Client: The target is the enamine deaminase RidA from Chloroflexota: MELEHINPVNICPAPGYSHVVKAGNTVYIAGQVGRKPDGSLAGLDVESQTDQIFKNLIAALESVGGGLENLVKTMVYVTDATHLAGFKKVRDKYLTGNLPAQTGVIVKLGTPEFKIEIEAIAFIP

The starting binder is a nanobody: QVQLVESGGGLVQPGRSLRLSCAASGYDISTRYAAWYRQAPGKQRELVASIWFDGDTDYADSVKGRFTISRDNGKNTVYLQMNSLKPEDTAVYYCNVASGRYWGQGTQVTVSS

Co-folded model of the target and the binder:
């Protein structure tokens, strides 16, 4: 068995699932929302939530010895098309080199305050 | 080979100060998450203070205004300045980097008369 189940110490606890599952060189990262480690929302605006999501993705990747450069795929879930500009503004601060494949869709999220959620897949050779 | 070496713990009287150091080798902390956790006997390890790659900091409510986390990138070292120490601050203090990936061995802080 080469699966590692990891919940980074600086991501809000995840009852009922793992934040990170490493299967060999492939890393699956559960959808991240704009929650700080204590569970509080980073802000009501999409930019604050996206910034926290990228902090959470960095924490997830660090916990398995990787970084944002190891991302190969993201799925971006926004609750309204008007949030796309703020998401892209923050994304472009964090993702600057070889970029991952991306899917973006408009959906409802489980809590009304969440404007964006990002799940990701990484590869650490 | 990542090594984290904590120092600066000890026995002090209430109201006094201590400064903990966590020197890292084999891992560059300059753009990484670092944190101090503590564990009292019979209790779970709890976050005390953290500093993110961009310099943003967080503190447990019980230490806000008394403790300050900082780092010196030139020395690859994370600090915890602990002022106005109370008996409830007694614990083993652990340095953490890389979001839980690396932990130090801990340094004891004891606050008592």

Consultant: All structures and binding effects here are computed, not measured, and may be mistaken.

Client: Numbering each chain sequentially, what does S99Y do?

Consultant: Binder Ser99, in CDR3, hydrogen-bonds to target Asn10 and Glu62 and rests against Ala59. The variant ranks far worse than the start, which remains our template, the best design so far. It cannot be placed reliably on the target; the tyrosine ring may be too large for this polar spot.

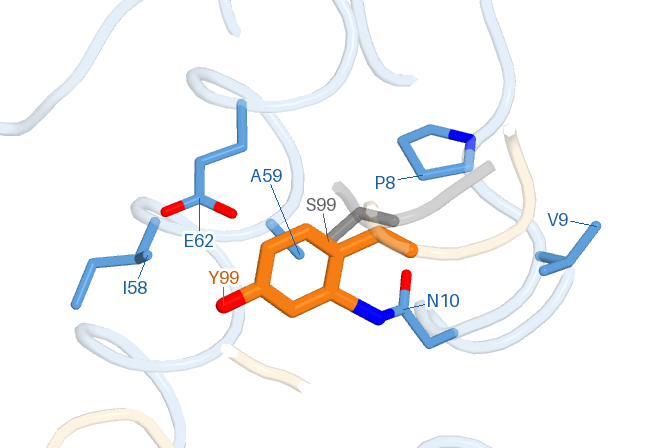
S99Y near target Asn10, Ala59 and Glu62, with the old side chain gray, the new one orange and target residues blue. Here and below, any dashes link polar atoms that lie close in one sampled model; the discussion ignores those that don't recur across predictions.

Client: What about F53M?

Consultant: Phe53, in CDR2, lies against target Lys55, Ile58 and Tyr94. Predicted affinity decreases. No dependable pose emerges, but a flexible chain may cover this helical surface less well than a flat ring.

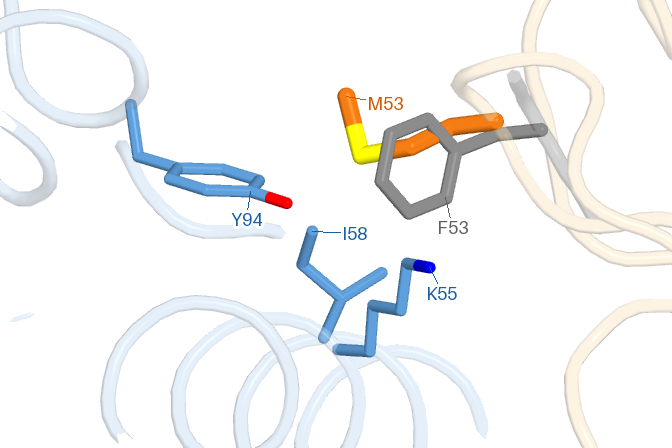
F53M beside target Lys55, Ile58 and Tyr94.

Client: And F53H, at those same contacts?

Consultant: This ranks better and becomes the template. His53 touches all three target residues, perhaps keeping the ring shape while offering a more polar edge. Binder Ser99 gains a backbone-to-backbone hydrogen bond with target Val9, although binder Asp54 and Asp56 approach the similarly charged target Asp51.

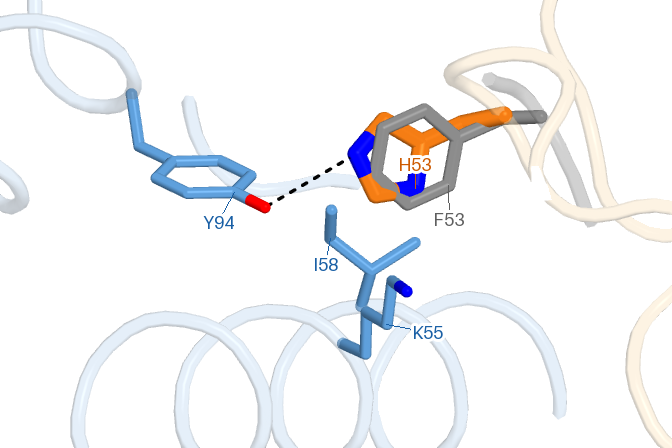
F53H beside target Lys55, Ile58 and Tyr94.

Client: How does S99T fare?

Consultant: Ser99 now hydrogen-bonds to target Val9, Asn10 and Glu62 and touches Ala59. The calculation strongly disfavors the edit and gives no trustworthy pose. Threonine keeps the hydroxyl, so its extra methyl group may be enough to crowd the site.

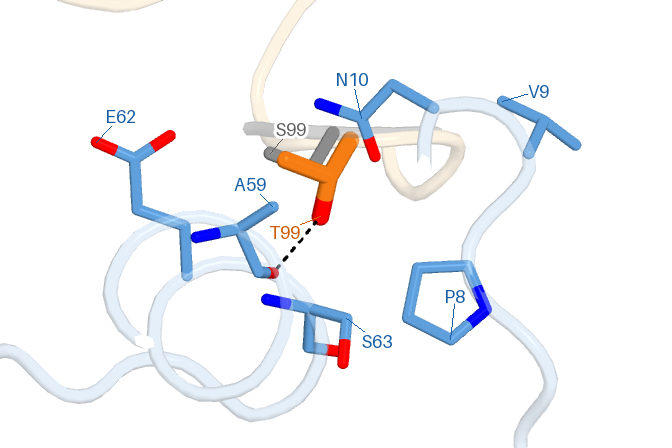
S99T near target Val9, Asn10, Ala59 and Glu62.

Client: What happens with H53N?

Consultant: It replaces the ring lying on target Lys55, Ile58 and Tyr94. Predicted affinity decreases sharply, and the binder's placement is uncertain. Asparagine can mimic some of histidine's hydrogen bonding, which suggests polarity alone is insufficient.

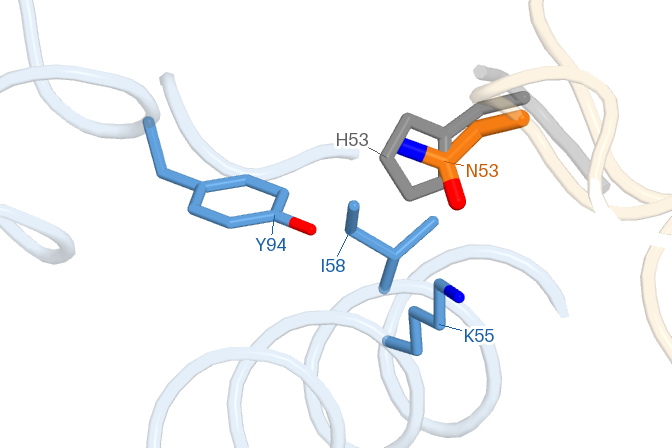
H53N beside target Lys55, Ile58 and Tyr94.

Client: What does R32Y do in CDR1?

Consultant: Arg32 only grazes target Glu62. The variant ranks about the same, so the template keeps arginine. Tyr32 settles against Glu62 and binder Asp54 moves clear of target Asp51, but binder His53 loses target Lys55 and Tyr94. These gains and losses may cancel.

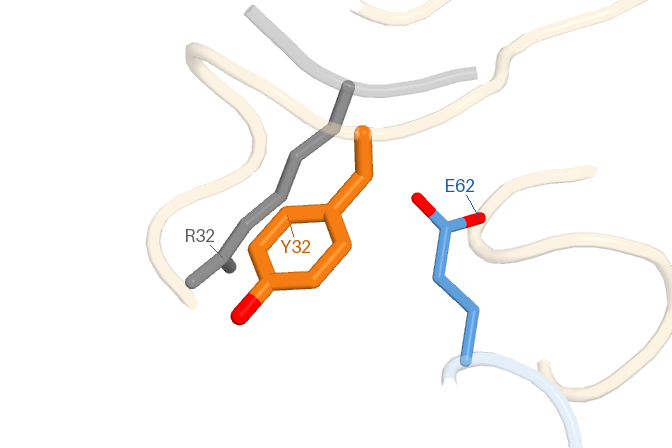
R32Y next to target Glu62.

Client: And W52T?

Consultant: Trp52, in CDR2, spans target Asn10, Pro37 and Lys55. The variant ranks much worse, with no reliable arrangement to inspect. Threonine is probably too small to bridge two loops and a helix as the broad indole does.

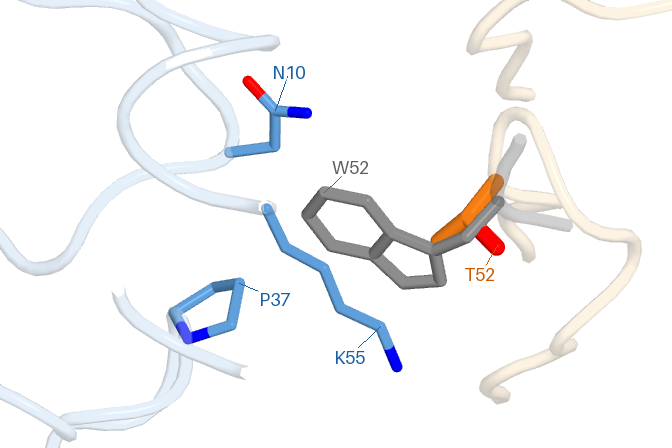
W52T among target Asn10, Pro37 and Lys55.

Client: What comes of A98G?

Consultant: Ala98, in CDR3, brushes target Glu62 and Ser63. The edit is favored by the calculation and joins the template. Gly98 makes equally faint contact, while binder Asp56 no longer sits near target Asp51. Less repulsion or a freer backbone beside Ser99 might help, but direct contacts do not explain the gain.

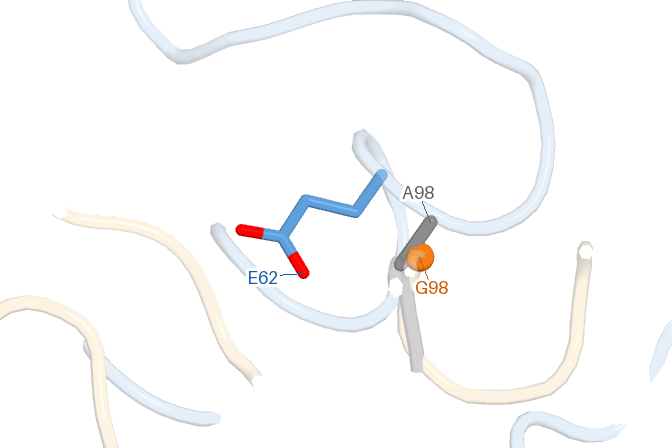
A98G next to target Glu62.

Client: How about H53G+D56F?

Consultant: In this template His53 touches target Lys55 and Ile58, and Asp56, also in CDR2, forms a salt bridge with Lys55. The pair is heavily disfavored. Gly53 holds no lasting contact, Phe56 leans on Lys55 without pairing its charge, and binder Trp52 loses target Pro37. Either edit could contribute.

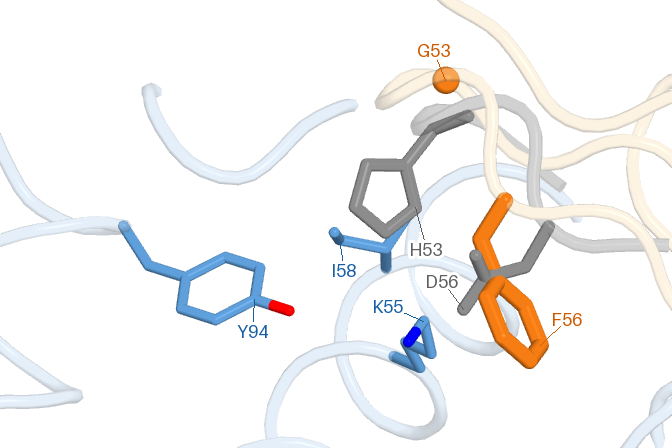
H53G+D56F near target Lys55, Ile58 and Tyr94.

Client: What does S99M give?

Consultant: It replaces the hydroxyl that bonds to target Asn10 and Glu62, beside Ala59. Predicted affinity decreases greatly. No pose is dependable; methionine is longer and cannot donate a side-chain hydrogen bond, and both may matter.

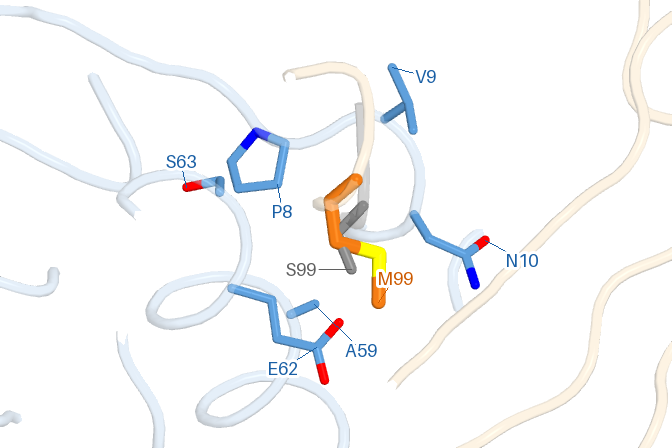
S99M near target Asn10, Ala59 and Glu62.

Client: And H53P+S99A?

Consultant: His53 covers target Lys55 and Ile58, while Ser99 meets target Asn10, Ala59 and Glu62. This variant ranks far worse and has no convincing placement. Proline may distort CDR2 and alanine lacks the hydroxyl, but their effects cannot be separated.

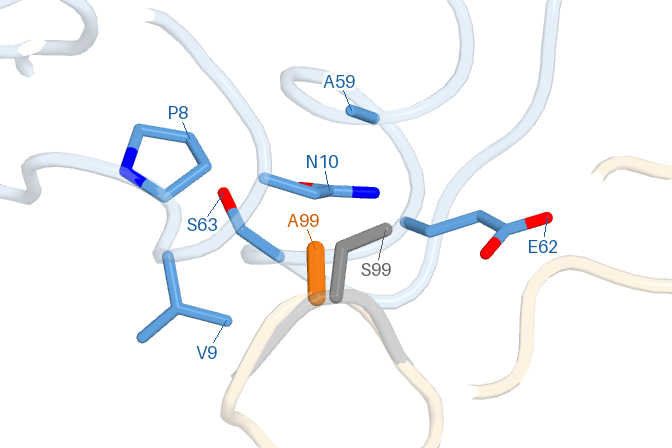
S99A near target Asn10, Ala59 and Glu62.

Client: What about S99R, given that serine's bonds to target Asn10 and Glu62?

Consultant: The calculation strongly disfavors it and leaves the pose unresolved. Arginine could in principle pair with glutamate, but like the other larger replacements it probably does not fit.

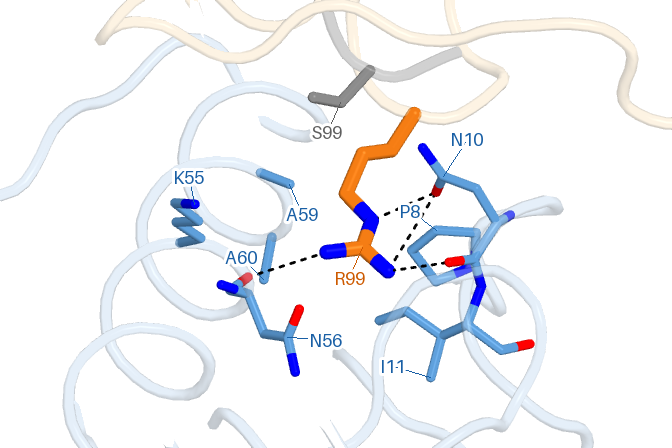
S99R near target Asn10, Lys55, Asn56 and Ala59.

Client: How does H53G do alone?

Consultant: It removes the ring from target Lys55 and Ile58, and the variant ranks worse. Gly53 makes no stable contact, and binder Trp52 again loses target Pro37, so the ring may also help seat its neighbor. The drop is smaller than with H53G+D56F, suggesting that replacing Asp56 has its own cost.

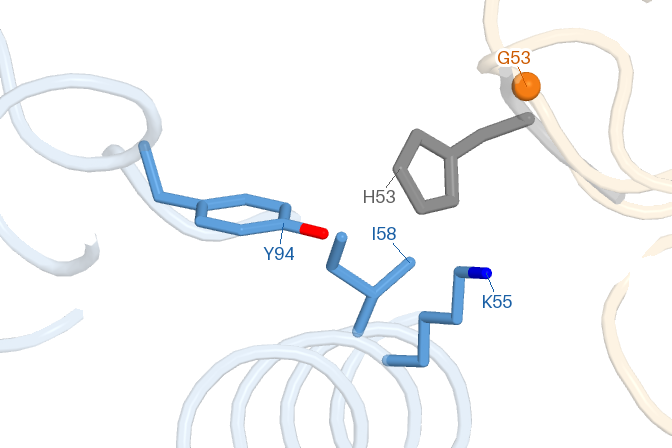
H53G beside target Lys55, Ile58 and Tyr94.

Client: What happens with Y27D+Y33G?

Consultant: In CDR1, Tyr27 skims target Glu62 and Tyr33 rests on target Asn10. Predicted affinity decreases steeply. Asp27 has no persistent contact, and the Gly33 backbone hydrogen-bonds to Glu62. Binder Tyr37 bonds to the backbone of target Val9, and binder Asp58 pairs with target Lys36. However, binder Trp52 loses Asn10, binder Arg101 loses target Val64, and binder Asp56 nears target Asp51. The new polar bonds apparently cannot repay the lost packing, though neither edit can be singled out.

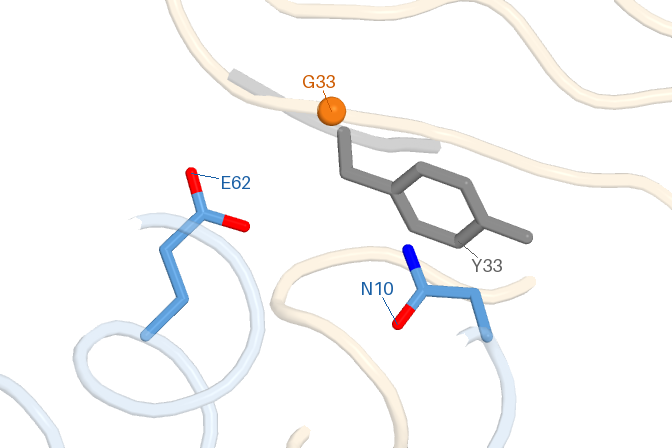
Y33G near target Asn10 and Glu62.

Client: And T31S+T57L?

Consultant: Neither Thr31 in CDR1 nor Thr57 in CDR2 consistently touches the target. The variant ranks better and becomes the template. Ser31 and Leu57 make no regular contact either, so the interface does not explain the result or show which edit matters.

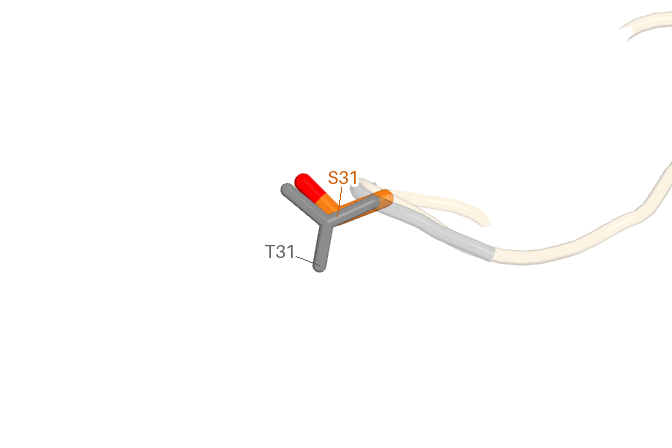
T31S, with no target residue close enough to be drawn.

Client: What does R101Q do?

Consultant: Arg101, in CDR3, hydrogen-bonds to the backbone of target Ser63 and lies along Ser63, Val64 and Gly65. The edit is disfavored by the calculation. Gln101 keeps only the packing on Ser63. Arginine's reach and positive charge probably suit this helix end, where backbone carbonyls tend to be exposed.

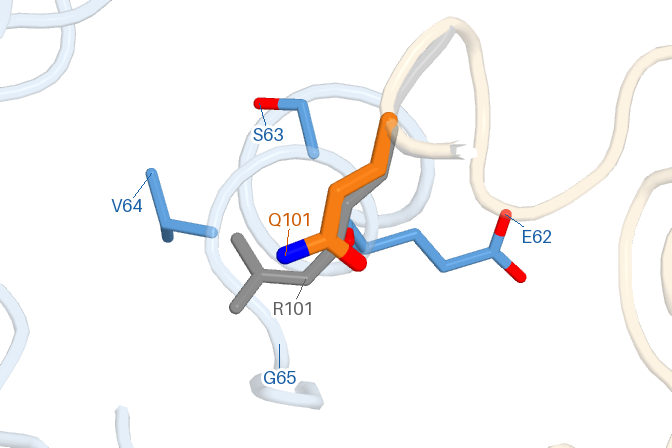
R101Q beside target Ser63, Val64 and Gly65.

Client: How about Y33I+D54P?

Consultant: Tyr33 sits on target Asn10, and Asp54 in CDR2 forms a salt bridge with target Lys55. The pair ranks much worse. Ile33 touches target Ile58, Ala59 and Glu62, bonding to the latter through its own backbone. Binder Arg32 also meets Glu62, and binder Tyr37 bonds to the target's Val9 backbone. But CDR2 loosens: Pro54 has no steady partner, Trp52 leaves target Pro37, His53 leaves Lys55 and Ile58, and Asp56 nears target Asp51. Those changes likely outweigh the gains, with each edit's share unknown.

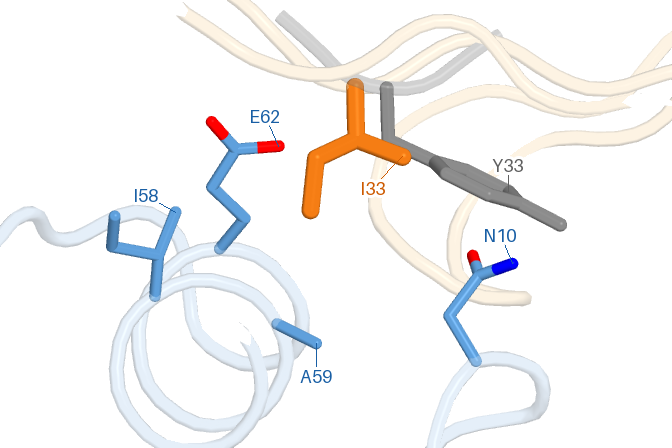
Y33I near target Asn10, Ile58, Ala59 and Glu62.

Client: Which design is best overall?

Consultant: The template carrying T31S+F53H+T57L+A98G ranks far better than the start, with moderate confidence in its predicted interface. Its sequence is: QVQLVESGGGLVQPGRSLRLSCAASGYDISSRYAAWYRQAPGKQRELVASIWHDGDLDYADSVKGRFTISRDNGKNTVYLQMNSLKPEDTAVYYCNVGSGRYWGQGTQVTVSS

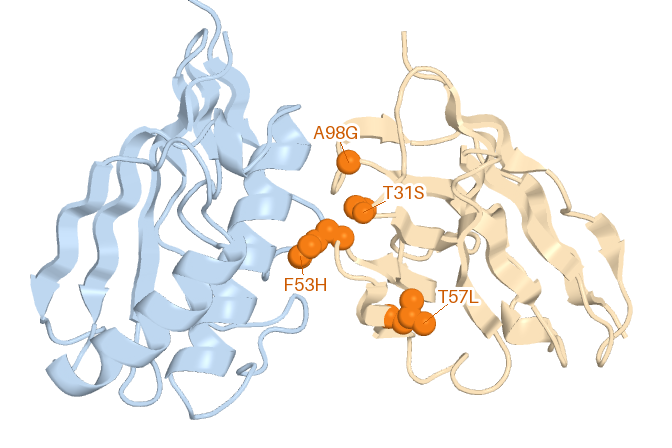
The final complex, with the target pale blue, the binder pale orange and side chains that differ from the start as orange spheres.

Client: What does this target want from a binder?

Consultant: The predictions favor a small hydroxyl at binder position 99, where serine bonds to target Asn10 and Glu62, with glycine at 98 and a long, positive Arg101 along target Ser63 to Gly65. In CDR2 they favor the broad Trp52, a flat ring at 53 with histidine ahead of phenylalanine, and the acidic Asp54 and Asp56 around target Lys55. Binder Tyr33 covers target Asn10, though support for it and both aspartates comes from paired edits. Framework Tyr37 and Trp103 touch target Val9 but are untested.

The predictions argue against anything larger than serine at 99, removing the rings at 52 or 53, shortening Arg101 to glutamine, or gaining contacts elsewhere at the expense of CDR2 packing.